# Fitting a nanobody to a PIN domain

The target is a PIN domain-containing protein from Nitrospirota, and the sequence used here may be just one domain of it. The nanobody sits on a site built from helices and loops, where a cluster of acidic side chains lies beside a hydrophobic patch.

Target sequence: MVIIDTGPIVAFFDESEPSHEICKSTLKKIKVPLLTSWPVLTESFYLLGDWRKGQSELWDFIIAGGLNVYDIPSSDFGRLRDLMEKYSDKPMDLADATLVLIAEIQKIKTVFTLDRDDFYLYRPKHFTHFNIIPG

Starting nanobody: QVQLAESGGGLVQPGGSLRLSCSASGGFDRILTMGWYRQAPGKQRELVASIRLRGNYKTNYADSVKGRFTISRDNVEKRVYLEMNNLKPEDTAVYYCNAERMFWEYWGQGTQVTVSS

A model of the two together, with the target as the first chain:
């Protein structure tokens, strides 16, 4: 599986984004399921804004199975808080914290993000670093 | 962490023009809206203009600047511009760049615009 962040989701569904073409080509190379979180999806819907184009197309993609959403159980909320405290100087937002948590639980090394600087700094428990795409 | 840097302020005669620029670094792809606020001495900070960076295109202008100021974006260069034409003495203020994420707001340090003979 590959973990996907807000940036690539928004760039894929908005042709006016400068990263649209690189995110589209990167997505075509991914032959495994995409995994994300509700905080990332909430931010993605916020940034896409317009129900008629961006939000409706994102819903269609999710419903068709293009994105899988990881359900974070309440027993893991303590780890989310600890991650946000660990990276408080950055700061880490909840969306990033959920992706790092998912990487730890599911042992997924690869993240699809446009925030290379941020994900370069994160150190999930089981890895020395993320494998960041596009590369 | 979003960092904002303004440029393009200065001294100009009434009727003149200036172009303000604001660059954003860190997290630009997660910013919904950027804009310009201004604060004259003894007055409250007020919105001048704002522009959506993604999703549907949308601009907003204060009534006092409509038709004279134009906000624009360059998402490749990660910049927002304010073209200020037909400047008046009442436009004299410190102009601040602003960026809005879903839960966070960021401010530049400001650039002085002075419209004076």
């Amino acid at each position: 599986m590959v973990i996907i962040d807000t940036g690539p989701i928004v760039a894929f569904f908005d042709e006016s984004e400068p990263s649209h073409e690189i995110c589209k080509s990167t997505l075509k190379k991914i032959k495994v399921p995409l995994l994300t979180s509700w905080p990332v999806l909430t931010e993605s819907f916020y940034l896409l804004g317009d129900w008629r184009k961006g939000q409706s197309e994102l819903w269609d993609f999710i419903i068709a199975g293009g994105l899988n959403v990881y359900d974070i159980p309440s027993s893991d909320f303590g780890r989310l808080r600890d991650l946000m405290e660990k990276y408080s100087d950055k700061p880490m937002d909840l969306a990033d914290a959920t992706l790092v948590l998912i990487a730890e639980i599911q042992k997924i090394k690869t993240v699809f993000t446009l925030d290379r600087d941020d994900f370069y700094l994160y150190r999930p428990k089981h890895f020395t670093h993320f494998n960041i795409i596009p590369g | 962490q979003v960092q904002l840097a303004e440029s393009g302020g200065g001294l100009v005669q009434p009727g003149g023009s200036l172009r303000l620029s604001c660059s954003a670094s860190g997290g630009f792809d997660r910013i919904l809206t950027m804009g310009w606020y201004r604060q004259a001495p003894g007055k409250q900070r007020e919105l001048v203009a704002s522009i959506r960076l993604r999703g549907n295109y949308k601009t907003n202008y204060a009534d006092s600047v409509k038709g004279r100021f134009t906000i624009s974006r360059d998402n490749v260069e990660k910049r927002v511009y304010l073209e200020m034409n037909n400047l008046k003495p009442e436009d004299t203020a410190v102009y601040y760049c602003n960026a809005e994420r879903m839960f966070w707001e960021y401010w530049g340090q400001g650039t002085q615009v002075t419209v004076s003979s």

All structures and outcomes here are computed, so each verdict reflects a predicted interface and not a measured affinity. Residues are numbered sequentially along each chain, without an antibody numbering scheme.

In the starting model, the binder's R30 and R101 form salt bridges with the acidic cluster, which includes target E43 and D93. Binder L32, R54 and M102 gather around the patch formed by target Y46 and L47. Each step makes one mutation in the template, meaning the best design so far.

## Across the three CDR loops

Step 1. What does R to K at position 52, in CDR2, do to the starting nanobody?

Prediction: The variant is a poorer predicted binder. R52 only grazes target Y46, L47 and G49, whereas the lysine forms a salt bridge with target D50. Other contacts shift too: binder Y57 gains a hydrogen bond to target S16, for example, while binder D29, N56 and W104 lose their packing against target L114, D50 and P91, respectively. The gains apparently do not make up for the losses, and R52 stays.

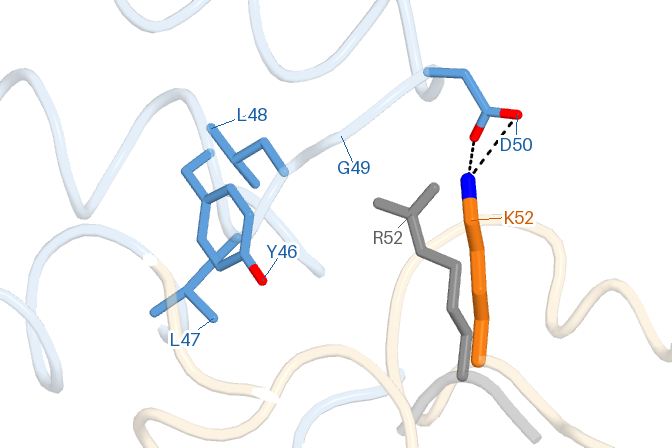
R to K at position 52 near target Y46, L47 and D50, with the old side chain in gray, the new one in orange and target residues in blue. The close-ups each come from a single predicted structure, whose polar contacts are dashed; a bond that most other predictions lack is treated as absent in the text.

Step 2. How does F to M at position 103, in CDR3, fare?

Prediction: The modelled interaction gets weaker. Neither the aromatic ring nor the more flexible methionine keeps a consistent contact with the target, so the contacts do not explain the drop. The template keeps F103.

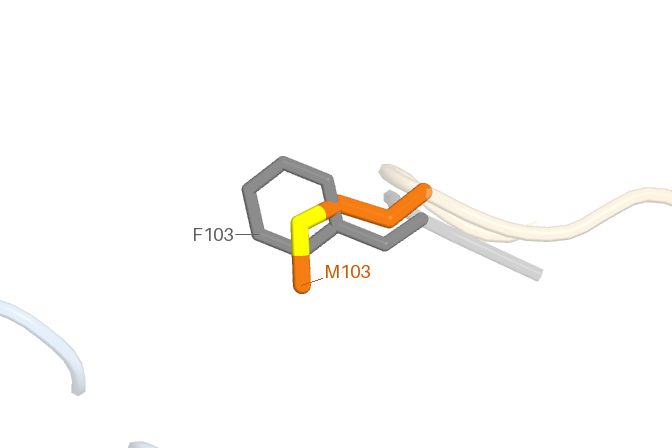
F to M at position 103, with no target residue close enough to draw.

Step 3. What happens with L to W at position 32, in CDR1?

Prediction: This design is predicted to bind far worse. L32 rests against target Y46 and L47, a natural match of hydrophobic surfaces. With tryptophan, the model cannot place the nanobody reliably. The double ring may be too large for the space that leucine fills, and the mutation is dropped.

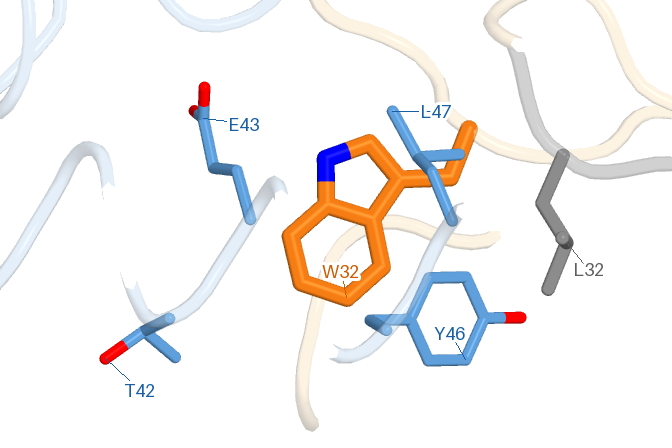
L to W at position 32, beside target T42, E43, Y46 and L47.

Step 4. What about D to E at position 29, also in CDR1?

Prediction: Modelled binding is about the same. Both acids lie against target L114, and both sit near the like charge of target D115, so the extra carbon leaves that possible repulsion in place. Binder W104 loses its contact with target P91 at no evident cost. The template retains D29.

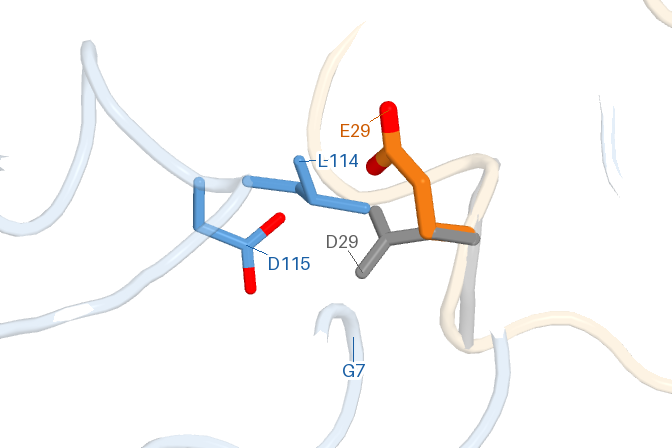
D to E at position 29, with target G7, L114 and D115.

Step 5. What follows from R to P at position 54, in CDR2?

Prediction: The nanobody is far less likely to bind, by the model. R54 pairs with target E17 and leans on target L47, while the proline variant has no dependable binding arrangement. Proline lacks arginine's charge and reach, and it also restricts the backbone. Any of these could account for the result. R54 remains.

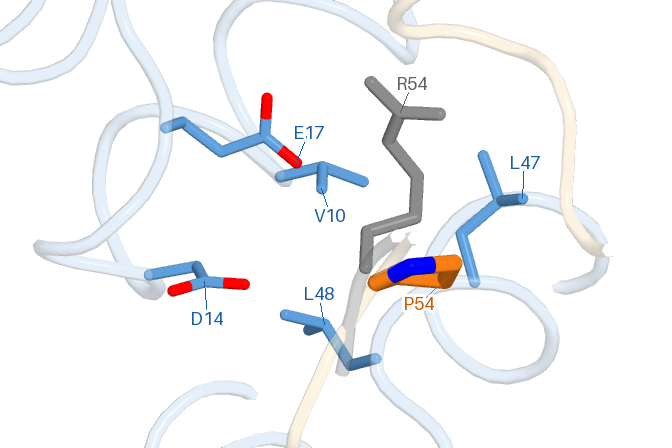
R to P at position 54, with the variant laid onto the earlier design's pose near target D14, E17 and L47.

## CDR3 at positions 101 and 102

Step 6. How does the design respond to R to Y at position 101?

Prediction: It becomes a far poorer predicted binder. R101 forms salt bridges with target E43 and D93, and with tyrosine the model finds no convincing complex. A bulky, neutral ring seems ill suited to a spot beside these acids. The template is unchanged.

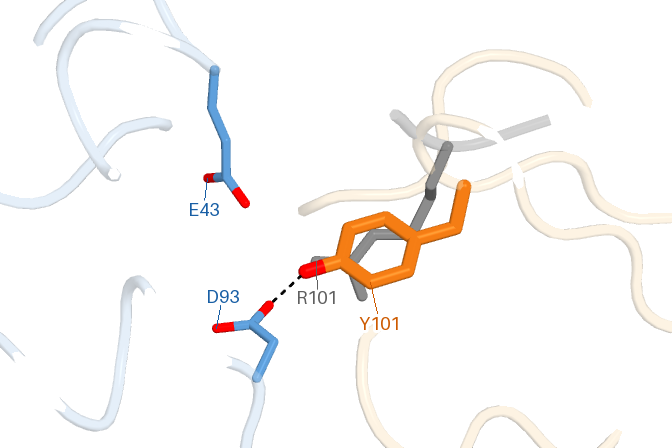
R to Y at position 101, next to target E43 and D93.

Step 7. What does M to R at position 102 do?

Prediction: The modelled interaction gets much weaker. M102 lies along a target helix, touching T42, E43 and Y46. Arginine might look like a partner for E43, yet the variant's position on the target becomes uncertain. This surface probably suits a nonpolar chain better than a charged group that is costly to bury. M102 is kept.

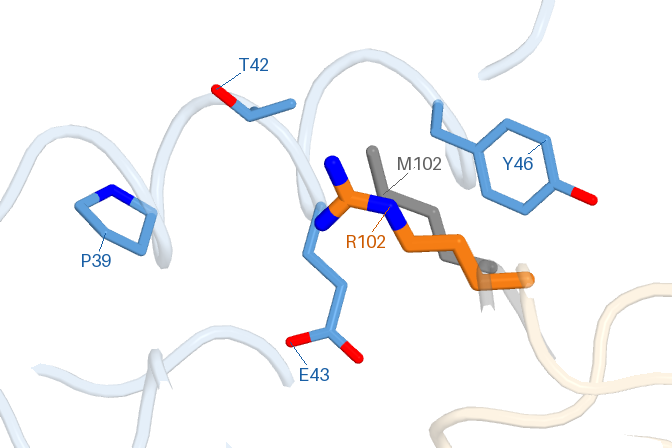
M to R at position 102, near target P39, T42, E43 and Y46.

Step 8. What comes of R to K at position 101?

Prediction: The variant is predicted to bind about as well as the template, which stays in place. Lysine gives up the salt bridges with target E43 and D93 and merely brushes target Y46. Those bridges therefore look dispensable. Tyrosine's problem in step 6 may instead have been its shape, or the loss of positive charge near an acidic surface.

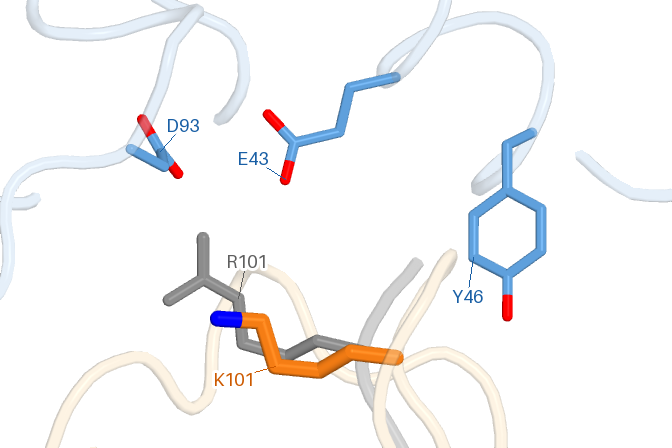
R to K at position 101, with target E43, Y46 and D93.

## Along CDR2 and CDR1

Step 9. What is the effect of L to N at position 53, in CDR2?

Prediction: The design is predicted to bind much worse. L53 has no lasting contact with the target, yet with asparagine the model no longer settles on a clear complex. Direct contacts cannot explain this. Perhaps the hydrophobic leucine helps hold the loop in shape, and it stays in the template.

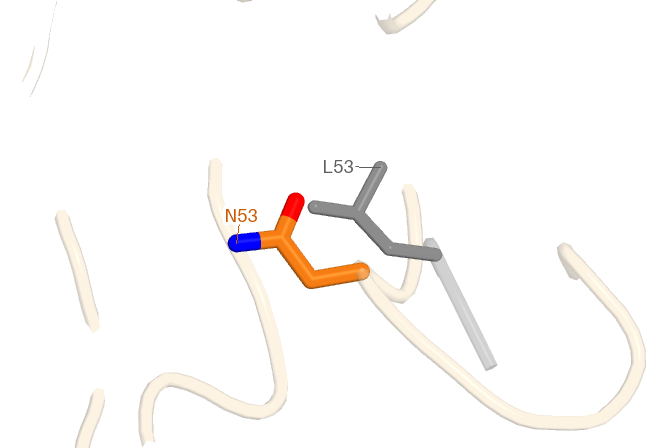
L to N at position 53, where no target residue is near enough to show.

Step 10. How does R to Y at position 30, in CDR1, turn out?

Prediction: By the model, binding is far less likely. R30 reaches into the acidic cluster, forming salt bridges with target E43, D93, D96 and D115. The tyrosine variant cannot be placed with confidence, plausibly because a neutral ring does nothing to balance so much negative charge. R30 is retained.

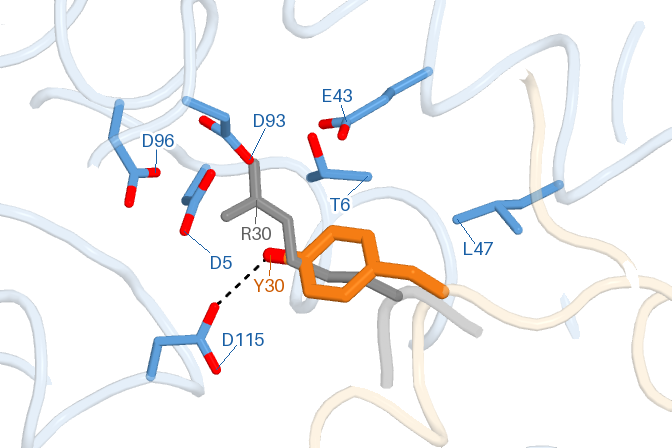
R to Y at position 30, among target E43, D93, D96 and D115.

Step 11. What happens with G to I at position 55, in CDR2?

Prediction: The result is a far better predicted binder. Glycine, with no side chain, hardly reaches target D14, L47 and L48. Isoleucine nestles against target D14, L48 and W51, and its branched hydrocarbon probably covers nonpolar surface that glycine leaves open.

Elsewhere, binder D29 gains packing against target G7, binder R30 does so against target E43, and binder Y57 hydrogen bonds to target S16. Binder N56 loses contact with target D50. The I55 design becomes the template.

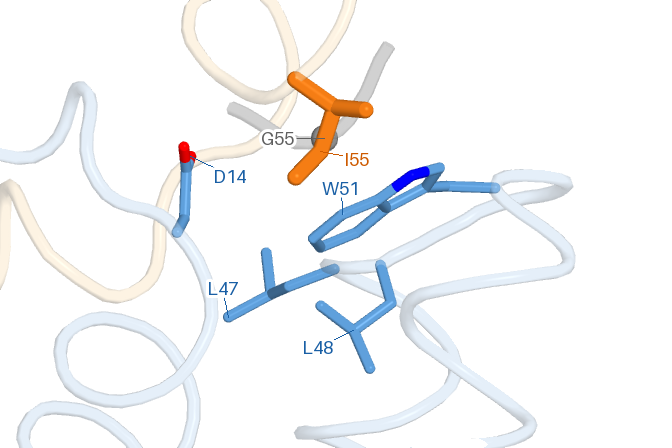
G to I at position 55, beside target D14, L47, L48 and W51.

## CDR3 and CDR1 around the acidic cluster

Step 12. What does E to D at position 100, in CDR3, do to this template?

Prediction: It is predicted to bind worse. Both residues make only glancing contact with target Y46, and the charge is the same. The contacts give no reason for the shorter side chain's disadvantage. E100 stays.

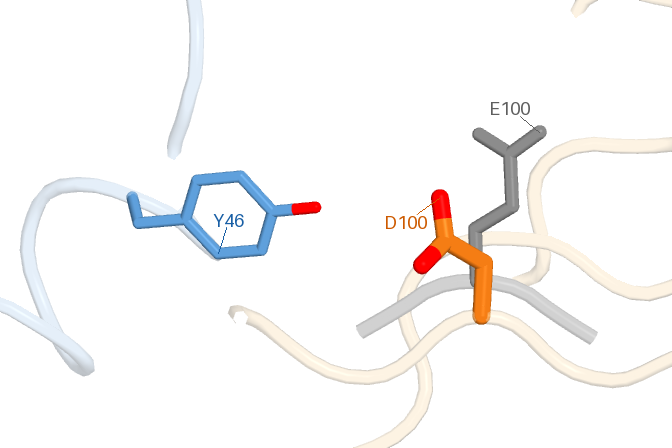
E to D at position 100, near target Y46.

Step 13. How does R to H at position 30 fare?

Prediction: The modelled interaction gets far weaker. Histidine still touches target E43 and hydrogen bonds to target E43 and D115, but all of arginine's salt bridges disappear. Binder D29 also loses its packing against target G7 and L114. Hydrogen bonds from a shorter, mostly neutral side chain appear to be a poor substitute for charge pairing here. The template keeps R30.

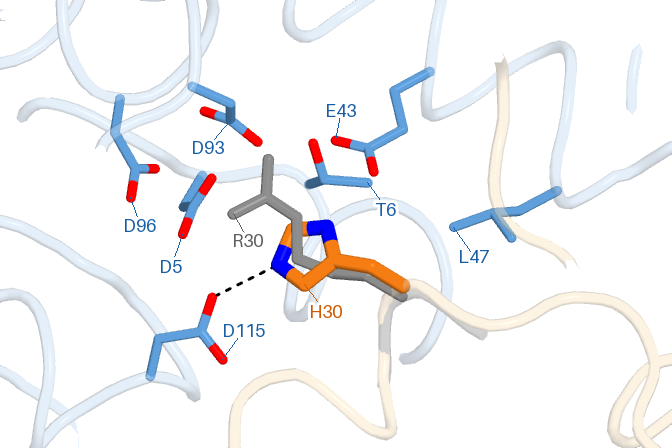
R to H at position 30, with target E43, D93, D96 and D115.

Step 14. With I55 in place, what comes of M to R at position 102?

Prediction: As in step 7, the variant is a much poorer predicted binder. This time there is a complex to inspect. Arginine keeps methionine's contact with target Y46 but loses those with T42 and E43, and forms no salt bridge in return. Binder R30 also loses its packing against target E43. This supports the idea that methionine's fit along the helix matters, and M102 remains.

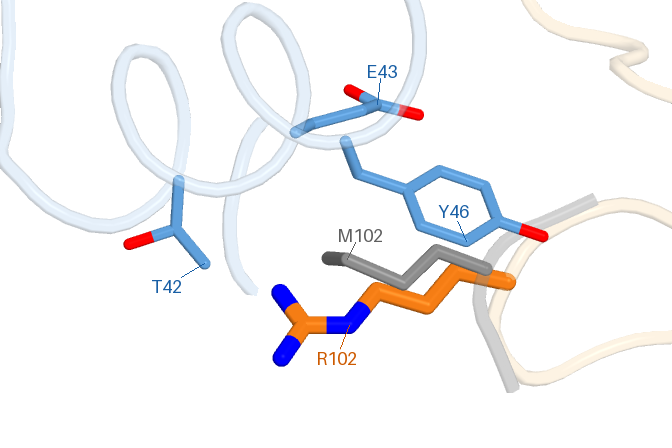
M to R at position 102, alongside target T42, E43 and Y46.

Step 15. What about R to K at position 30?

Prediction: The nanobody is less likely to bind, by the model. Lysine preserves the packing against target E43 and the salt bridges with E43, D93 and D96, but misses D115. Binder R101 also loses its bridge to target E43.

The penalty is smaller than for tyrosine or histidine, which suggests that positive charge does much of the work. Arginine's broad guanidinium group probably spans the cluster better than lysine's compact amine. R30 stays.

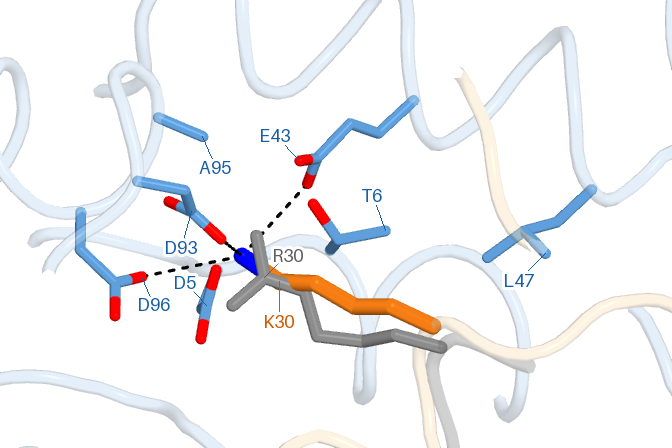
R to K at position 30, near target E43, D93, A95 and D96.

Step 16. What is the effect of E to D at position 105, in CDR3?

Prediction: The modelled interaction gets stronger. Neither acid stays in contact with the target, but new contacts appear elsewhere. Binder R30 meets target T6, binder R52 hydrogen bonds to the backbone of target L47, and binder F103 settles against target D93. The effect seems indirect, perhaps through a change in how CDR3 sits. D105 is carried forward.

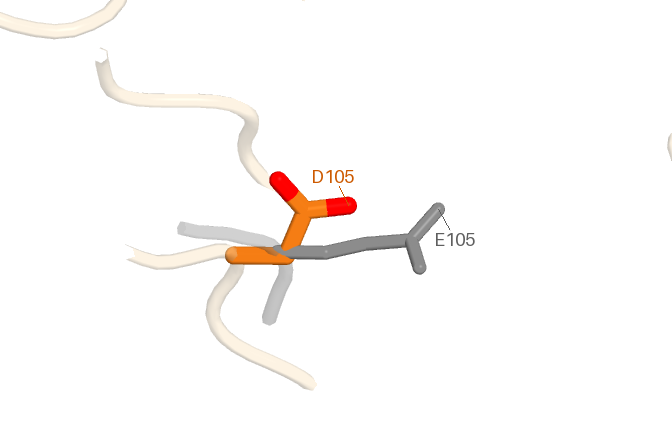
E to D at position 105, with no target residue within drawing range.

## The whole interface

The best design carries G to I at position 55 and E to D at position 105. It is a far better predicted binder than the starting nanobody, and the model is confident in its interface.

Final nanobody: QVQLAESGGGLVQPGGSLRLSCSASGGFDRILTMGWYRQAPGKQRELVASIRLRINYKTNYADSVKGRFTISRDNVEKRVYLEMNNLKPEDTAVYYCNAERMFWDYWGQGTQVTVSS

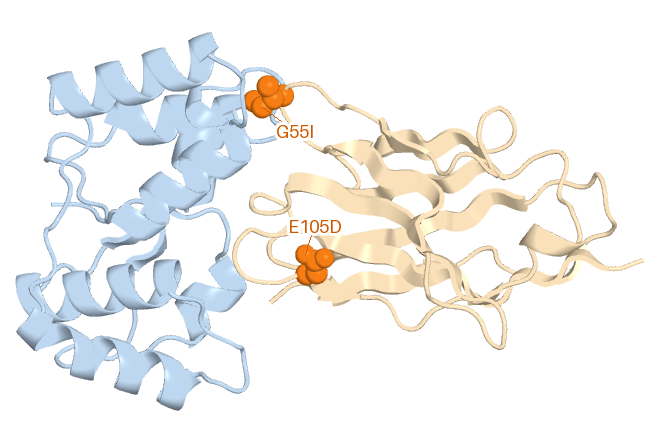
The final complex, with the target in pale blue, the binder in pale orange and the side chains that differ from the start as orange spheres.

At the target's acidic cluster, the predictions favor arginine at binder position 30, paired with target E43, D93, D96 and D115. Lysine is only a partial substitute, and tyrosine and histidine do much worse. Binder position 101 accepts either arginine or lysine, but not tyrosine.

Beside the cluster, they favor medium-sized hydrophobic side chains: binder L32 on target Y46 and L47, binder M102 along the same helix, and binder I55 against target L48 and W51. Arginine is preferred to lysine at binder position 52, and to proline at 54, where it pairs with target E17. Binder residues with little or no direct contact matter too, with L53, E100 and D105 each preferred to the alternative tested. So is F103, which gains its target contacts once D105 is present.

The predictions argue against removing the positive charges that face the acids, putting tryptophan at position 32 or arginine at 102, and assuming that a loop residue is free to change because it does not touch the target.